# Side-chain swaps in a nanobody against the NADH:ubiquinone oxidoreductase 24 kD subunit

Target, the Bacillota NADH:ubiquinone oxidoreductase 24 kD subunit: MLVIQICVGSSCFLRGSREVIETVEKLINHYRLDDVVVLKGSFCMEHCNDGVTLKIGDKTFTGVNRESITGLFEKEVFEQLYGVKNDEPDQHK

Starting nanobody, numbered sequentially along the chain: QVQLQESGGGLVQPGGSLRLSCAASGTDISLYFMGWYRQAPGKERELVASIGTVAFQLYAESVEGRFTISRDNVKNTLYLQMNSLKPEDTAMYYCRDEDRDSWGQGTQVTVSS

Modelled complex:
């Protein structure tokens, strides 16, 4: 079971993190990962810079936004679920 | 018009449990982010738990592991199961539709040692 934690600030920052949360929920549905990925929020101190902080497994990523979350999800989630290093070449040809 | 009606509050001893309900009308709560908030005397209203439309859940650190947010889409009702209650959980608890910024009237929870 892979845990994705989204670090949100105070309750006023919940709306600022909303787009990232919605995108991750859509990705979990799209890849049918609801049995192997858990998405949970947690409050952090009001130290979030200009983006959202995520923890995927044991790795922490800062400054995440709507534009960067999809690539991050696809790379890190598959790497951590299947042990694939970096972006796995799909054996082109 | 969205209407939210909380129930299930009451007086309970430390270590006890309560289940709060929020019956919704004028909306389908399965389509929106929903949350539970609380306000203790002399304090600002704070988020206790929030639930997304698919998989997202968020808990205040002080209640994580003790409280569980859930919804019943057939009954159009949001729930908060509160276990291992402590005196510091004493507050008025409010149901909220996070997307349309609608609030219920609140239900009082009192945990008295």
């Amino acid at each position: 079971m892979l845990v994705i934690q989204i670090c949100v600030g105070s309750s006023c920052f919940l709306r600022g993190s909303r787009e990232v949360i919605e995108t991750v929920e859509k990705l979990i549905n799209h890849y049918r990962l609801d049995d192997v990925v858990v998405l949970k929020g947690s409050f952090c101190m009001e130290h979030c810079n200009d983006g959202v902080t995520l923890k995927i497994g044991d790795k922490t990523f800062t400054g995440v936004n709507r534009e960067s979350i999809t690539g991050l999800f696809e790379k890190e989630v598959f790497e951590q679920l299947y042990g694939v290093k970096n972006d796995e070449p799909d054996q082109h040809k | 018009q969205v209407q939210l009606q909380e129930s299930g509050g009451g007086l309970v001893q430390p270590g006890g449990s309560l289940r709060l309900s929020c019956a919704a009308s004028g909306t389908d709560i399965s389509l929106y982010f929903m949350g539970w908030y609380r306000q203790a005397p002399g304090k600002e209203r704070e988020l206790v738990a929030s639930i997304g439309t698919v998989a997202f859940q968020l808990y205040a650190e002080s209640v994580e592991g003790r409280f569980t947010i859930s919804r019943d889409n057939v009954k159009n009702t949001l729930y908060l199961q509160m276990n291992s209650l402590k005196p510091e959980d004493t507050a008025m608890y409010y149901c909220r539709d996070e997307d349309r910024d609608s609030w219920g009237q609140g239900t009082q929870v009192t945990v008295s040692s």

All structures here are modelled, and every effect on binding is a prediction rather than a measurement.

## Mutant 1

Q: What happens to binding if we go with T53R+L58S?

A: Predicted binding gets weaker, so the starting design remains the incumbent. In its CDR2 loop, Thr53 hydrogen-bonds to target Glu25, and Leu58 rests against target Val8, Leu14 and Gly41 to Phe43. The mutant cannot be placed reliably, but small, polar serine probably covers that patch poorly.

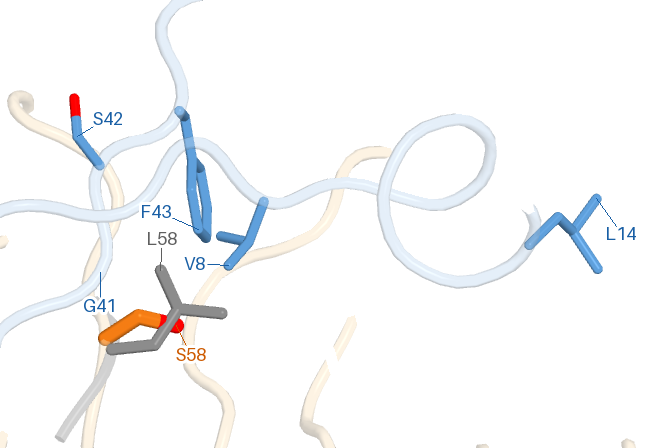
L58S beside target Val8, Leu14 and Phe43, with the old side chain gray, the new one orange and target residues blue. Only one of the repeated predictions is pictured each time, with dashes for its possible hydrogen bonds; the description keeps to bonds found in a majority of the models.

## Mutant 2

Q: F56S+L58F: good idea or bad idea for binding?

A: Bad idea; predicted binding drops sharply. Binder Phe56 lies among target Leu14, Ile21, Glu25, Leu39 and Gly41, a largely nonpolar site that serine would likely leave underfilled. With no dependable pose, Phe58 cannot be judged separately.

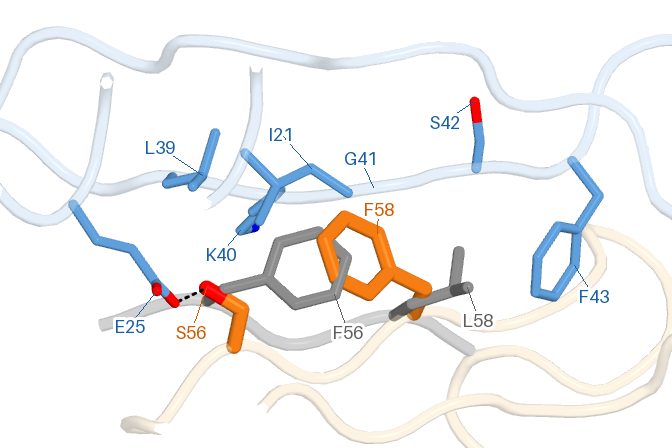
F56S+L58F with target Ile21, Glu25 and Leu39 to Phe43.

## Mutant 3

Q: How does T53G+D101S affect affinity for the target?

A: Computed affinity decreases, and the pose is uncertain. Glycine removes the binder side chain that bonds to target Glu25 and may also loosen CDR2. Binder Asp101, in CDR3, has no lasting target contact to lose.

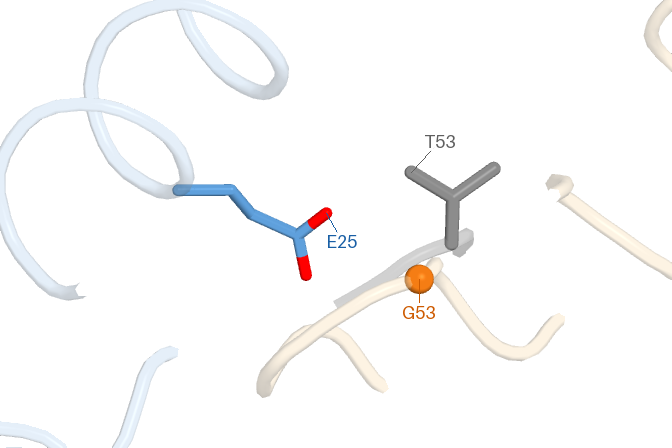
T53G beside target Glu25.

## Mutant 4

Q: What is the effect of A55T+D101E on binding?

A: Positive, by prediction, and this becomes the incumbent. Binder Ala55 offers only a backbone hydrogen bond to target Glu25. Threonine keeps it, touches target Asp34 and Val38, and bonds to the backbone of target Leu39. Binder Glu101 still has no stable partner, so Thr55 is the likelier contributor, though neither swap is tested alone.

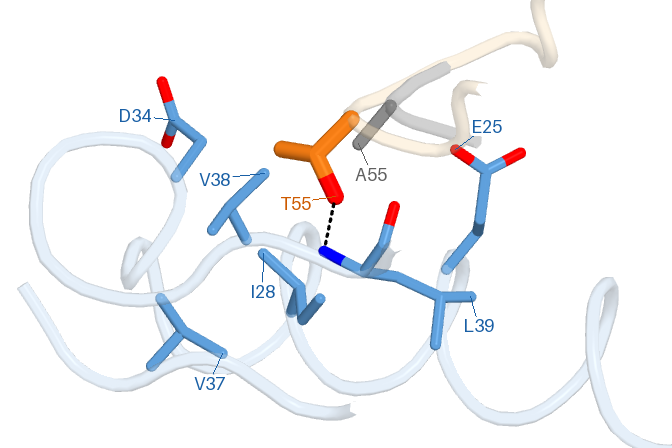
A55T with target Glu25, Asp34, Val38 and Leu39.

## Mutant 5

Q: What happens to binding with S50M+T55L?

A: It is predicted to weaken. Binder Ser50 only grazes target Phe13, whereas methionine reaches target Leu14. But binder Leu55, lacking a hydroxyl, gives up the bond to target Leu39 and the contacts with Asp34 and Val38. Although it leans on target Glu25, binder Thr53 and Val54 lose their bonds to that residue.

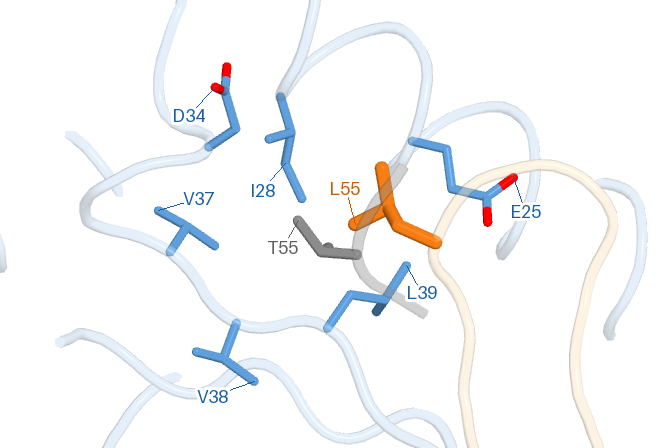
T55L with target Glu25, Asp34, Val38 and Leu39.

## Mutant 6

Q: Is F33I+F56I a good idea or a bad one?

A: A bad one; modelled binding falls steeply, with no trustworthy pose. Binder Phe33, in CDR1, covers Arg18, Ile21 and Glu22 on the target's helix, while Phe56 spans from that helix to the strand carrying Leu39. Isoleucine is also hydrophobic, but may lack the reach and flat face needed at 56.

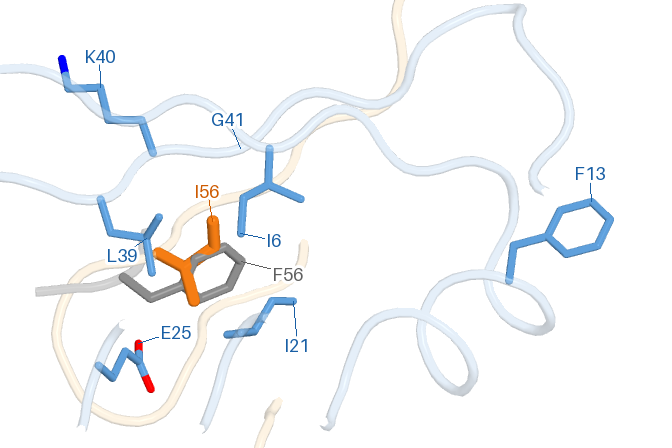
F56I with target Phe13, Ile21, Glu25 and Leu39.

## Mutant 7

Q: How would you rate the effect of V54K+F56M on affinity?

A: Expected affinity decreases greatly. Binder Val54 touches target Glu25 and bonds to it through the backbone. Lysine could in principle pair with that acid, but no reliable pose emerges. Flexible methionine may be a poor substitute for the rigid ring of binder Phe56.

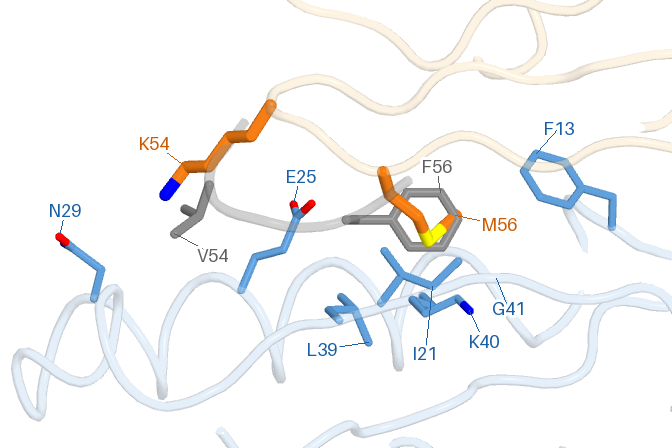
V54K+F56M with target Ile21, Glu25, Asn29 and Leu39.

## Mutant 8

Q: Briefly, what does G52F+L58K do to binding?

A: The predicted effect is strongly negative, and the pose is unresolved. Binder Gly52 just brushes target Glu25 and may have no room for a ring. Binder Lys58 would bring a charge to the nonpolar patch of target Val8, Phe13 and Phe43.

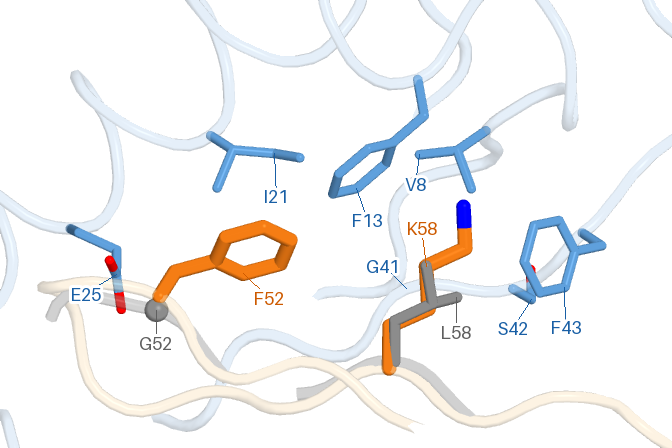
G52F+L58K laid onto the earlier design's pose, with target Val8, Phe13, Glu25 and Phe43.

## Mutant 9

Q: What happens if we go with L58Q+Y59R?

A: Predicted binding gets much weaker. Binder Gln58 retains only target Gly41 from leucine's broad footprint. Binder Tyr59 merely skims target Phe43, and arginine there puts a positive charge near target Lys40. Lost hydrophobic contact and repulsion plausibly both contribute.

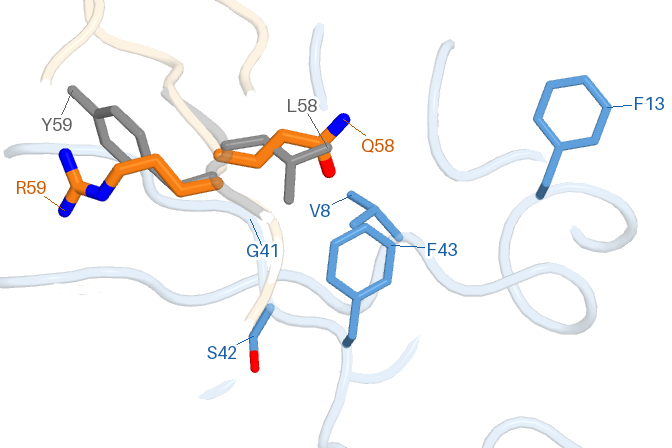
L58Q+Y59R with target Val8, Phe13, Gly41 and Phe43.

## Mutant 10

Q: T53Y+T55S: good idea or bad?

A: Bad; computed binding drops heavily. Both binder positions keep their backbone bonds to target Glu25, but Tyr53 lacks threonine's side-chain bond. Ser55 loses target Asp34, Val38 and Leu39 despite having a hydroxyl, suggesting that threonine's methyl both makes contact and orients that group.

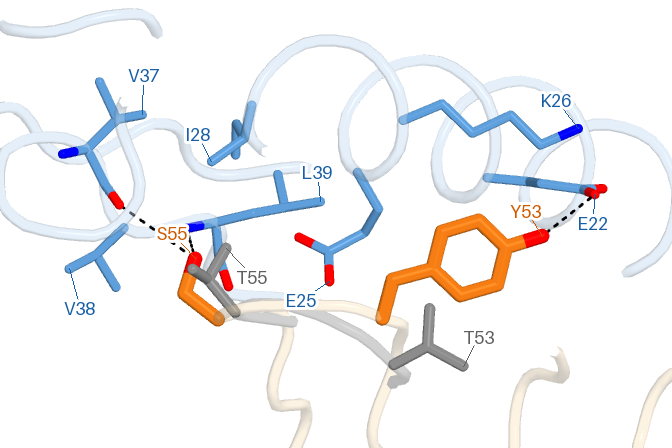
T53Y+T55S with target Glu25, Val38 and Leu39.

## Mutant 11

Q: How does affinity respond to T53G+V54S?

A: Modelled affinity decreases markedly, and the binder has no clear placement. Binder Thr53 and Val54 both hold target Glu25. Replacing these branched residues may leave the loop too flexible to aim its backbone at the acid.

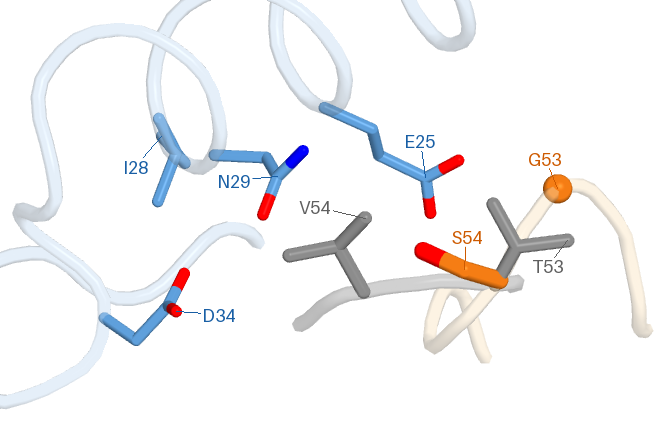
T53G+V54S with target Glu25, Ile28 and Asn29.

## Mutant 12

Q: What is the effect of T55Y+F56Y?

A: Negative, as predicted. Binder Tyr55 reaches target Ile28 and bonds to Asn29, but drops Val38 and the Leu39 bond. Binder Tyr56 gains target Lys40 while losing Phe13 and its packing against Glu25. Binder Gln57 also loses its backbone bond to target Leu39, Thr53 its backbone bond to Glu25, and Phe33 its contact with Glu22. The larger residues seem to unseat the loop.

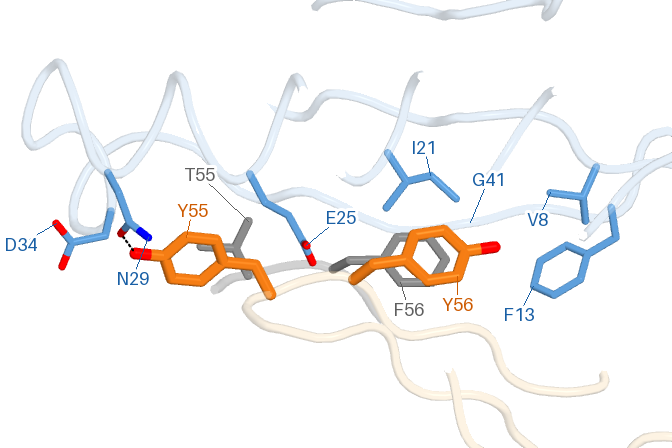
T55Y+F56Y with target Phe13, Ile21, Glu25, Asn29 and Asp34.

## Mutant 13

Q: What happens to binding with F33W+G52V?

A: It is expected to get far weaker, and the pose shifts. Binder Trp33 trades target Ile21 and Glu22 for Leu14 and Arg15, while binder Val52 presses against target Arg18 and Ile21. Binder Thr55 and Glu98 gain bonds to target Glu25 and Arg15 respectively, but Thr53 and Val54 lose their backbone bonds to Glu25. Added bulk probably displaces CDR2.

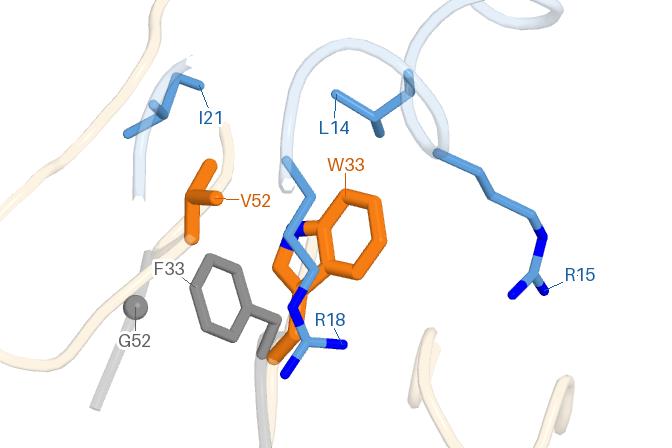
F33W+G52V, with the old binder laid onto the new pose, beside target Leu14, Arg15, Arg18 and Ile21.

## Mutant 14

Q: Would T53P+Q57T be a good idea or a bad one?

A: A good one; predicted affinity rises, making this the incumbent. Binder Pro53 gives up its bonds to target Glu25, so those are dispensable here. Binder Thr55 gains a bond to Glu25, and Val54 reaches target Ile28. Binder Thr57 keeps glutamine's backbone pairing with target Leu39 and Gly41. Proline may stiffen the loop and threonine favors strand geometry, but their contributions cannot be separated.

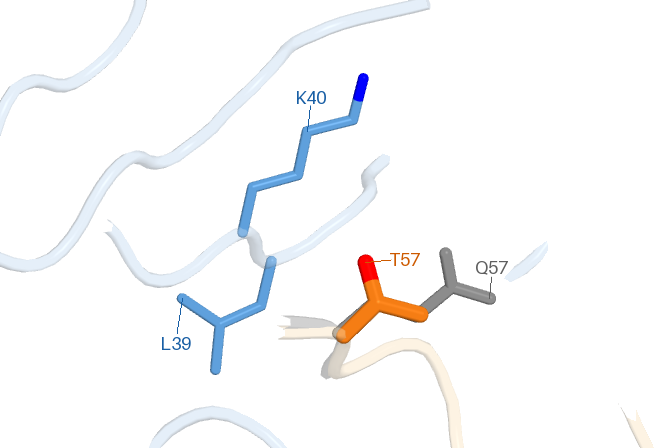
Q57T beside target Leu39 and Lys40.

## Mutant 15

Q: What effect does P53Y+T55R have on affinity?

A: Computed affinity decreases severely, with no credible pose. The binder loses proline's constraint and the Thr55 hydroxyl that links target Glu25 and Leu39. Arginine might look suited to target Glu25 and Asp34, but is probably too long for this site.

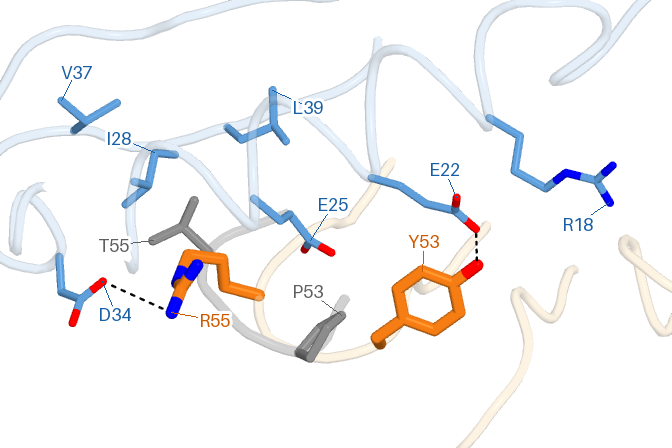
P53Y+T55R with target Glu22, Glu25, Asp34 and Leu39.

## Mutant 16

Q: Briefly, what does G52S+Y59D do to binding?

A: The prediction is strongly negative, and the pose is indeterminate. Binder Gly52 and Tyr59 only brush target Glu25 and Phe43 respectively, so contacts do not explain this. They may instead support the loop's shape.

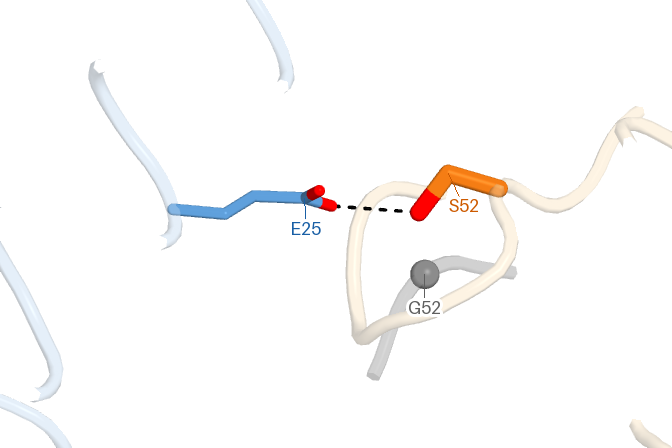
G52S beside target Glu25.

## Mutant 17

Q: What happens if we go with F33L+L58F?

A: Predicted binding improves, and this takes over as the incumbent. Binder Leu33 keeps target Arg18 and Ile21, exchanging Glu22 for Leu14. Binder Phe58 keeps target Val8, Gly41 and Ser42 but loses Phe43. Binder Phe56 now reaches target Ile6 and Lys40, and Pro53 settles against Glu25. Better nonpolar fit apparently outweighs the lost salt bridge between binder Asp99 and target Arg18. Mutant 2 also carried Phe58, which points to F56S as the likely problem there.

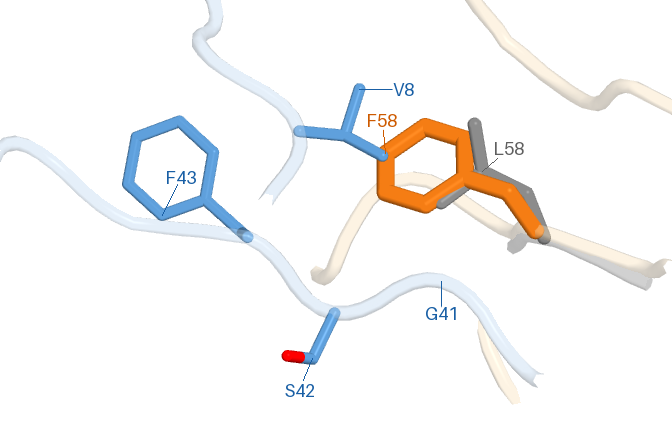
L58F with target Val8, Gly41, Ser42 and Phe43.

## Mutant 18

Q: F56W+E98I: good idea or bad idea?

A: Bad idea; modelled binding drops a long way. Binder Trp56 keeps phenylalanine's contacts and adds target Val8. Binder Ile98 exchanges glutamate's contact with target Leu14 for Phe13 and a backbone bond to Arg18. Binder Pro53 slips off target Glu25, perhaps through crowding, but the contacts hardly explain so large a loss.

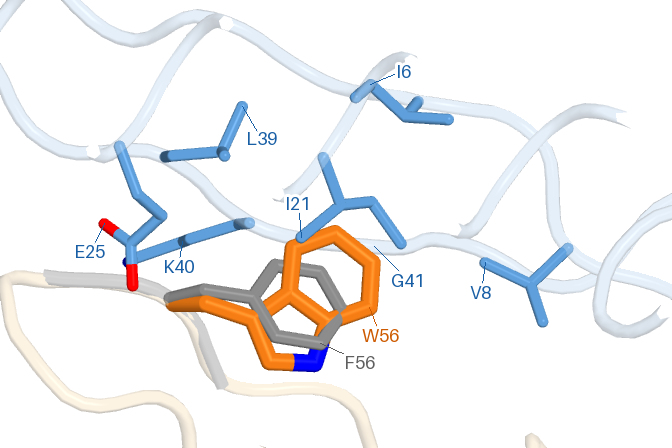
F56W with target Ile6, Val8, Ile21, Glu25 and Leu39.

## What does this target want?

The best design is mutant 17, carrying F33L+T53P+A55T+Q57T+L58F+D101E. It is predicted to bind far better than the start, with a confidently modelled interface.

Final sequence: QVQLQESGGGLVQPGGSLRLSCAASGTDISLYLMGWYRQAPGKERELVASIGPVTFTFYAESVEGRFTISRDNVKNTLYLQMNSLKPEDTAMYYCRDEDRESWGQGTQVTVSS

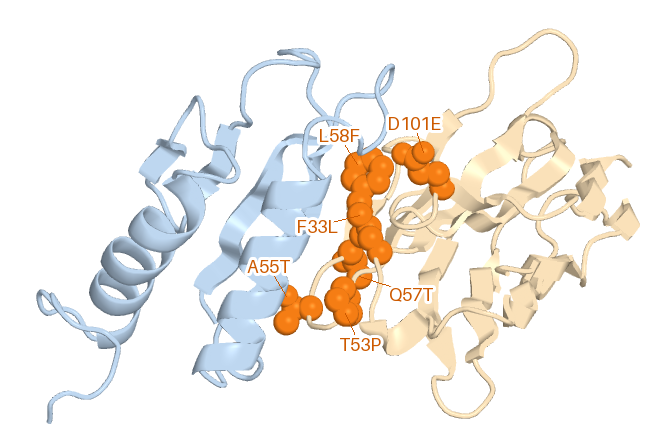
The final complex, with the target pale blue, the binder pale orange and side chains that differ from the start as orange spheres.

The predictions favor a CDR2 that bridges the target's helix and strand. The backbone of binder residues 54 to 56 holds target Glu25, while binder Thr57 pairs with the backbone of Leu39 and Gly41. Binder position 55 does best with threonine, which bonds to both Glu25 and Leu39, and position 53 with proline, supported by valine at 54.

They also favor well-fitted hydrophobic side chains on the binder: phenylalanine at 56 against target Ile6, Ile21 and Leu39, phenylalanine or leucine at 58 over Val8 and Gly41, and leucine at 33 against Leu14, Arg18 and Ile21.

They argue against replacing binder Gly52, Phe56 or Tyr59, against polar residues at 58, and against bulky ones at 53 or 55. Because every swap came with a partner, these preferences remain inferences, and extra contacts alone do not guarantee better predicted binding.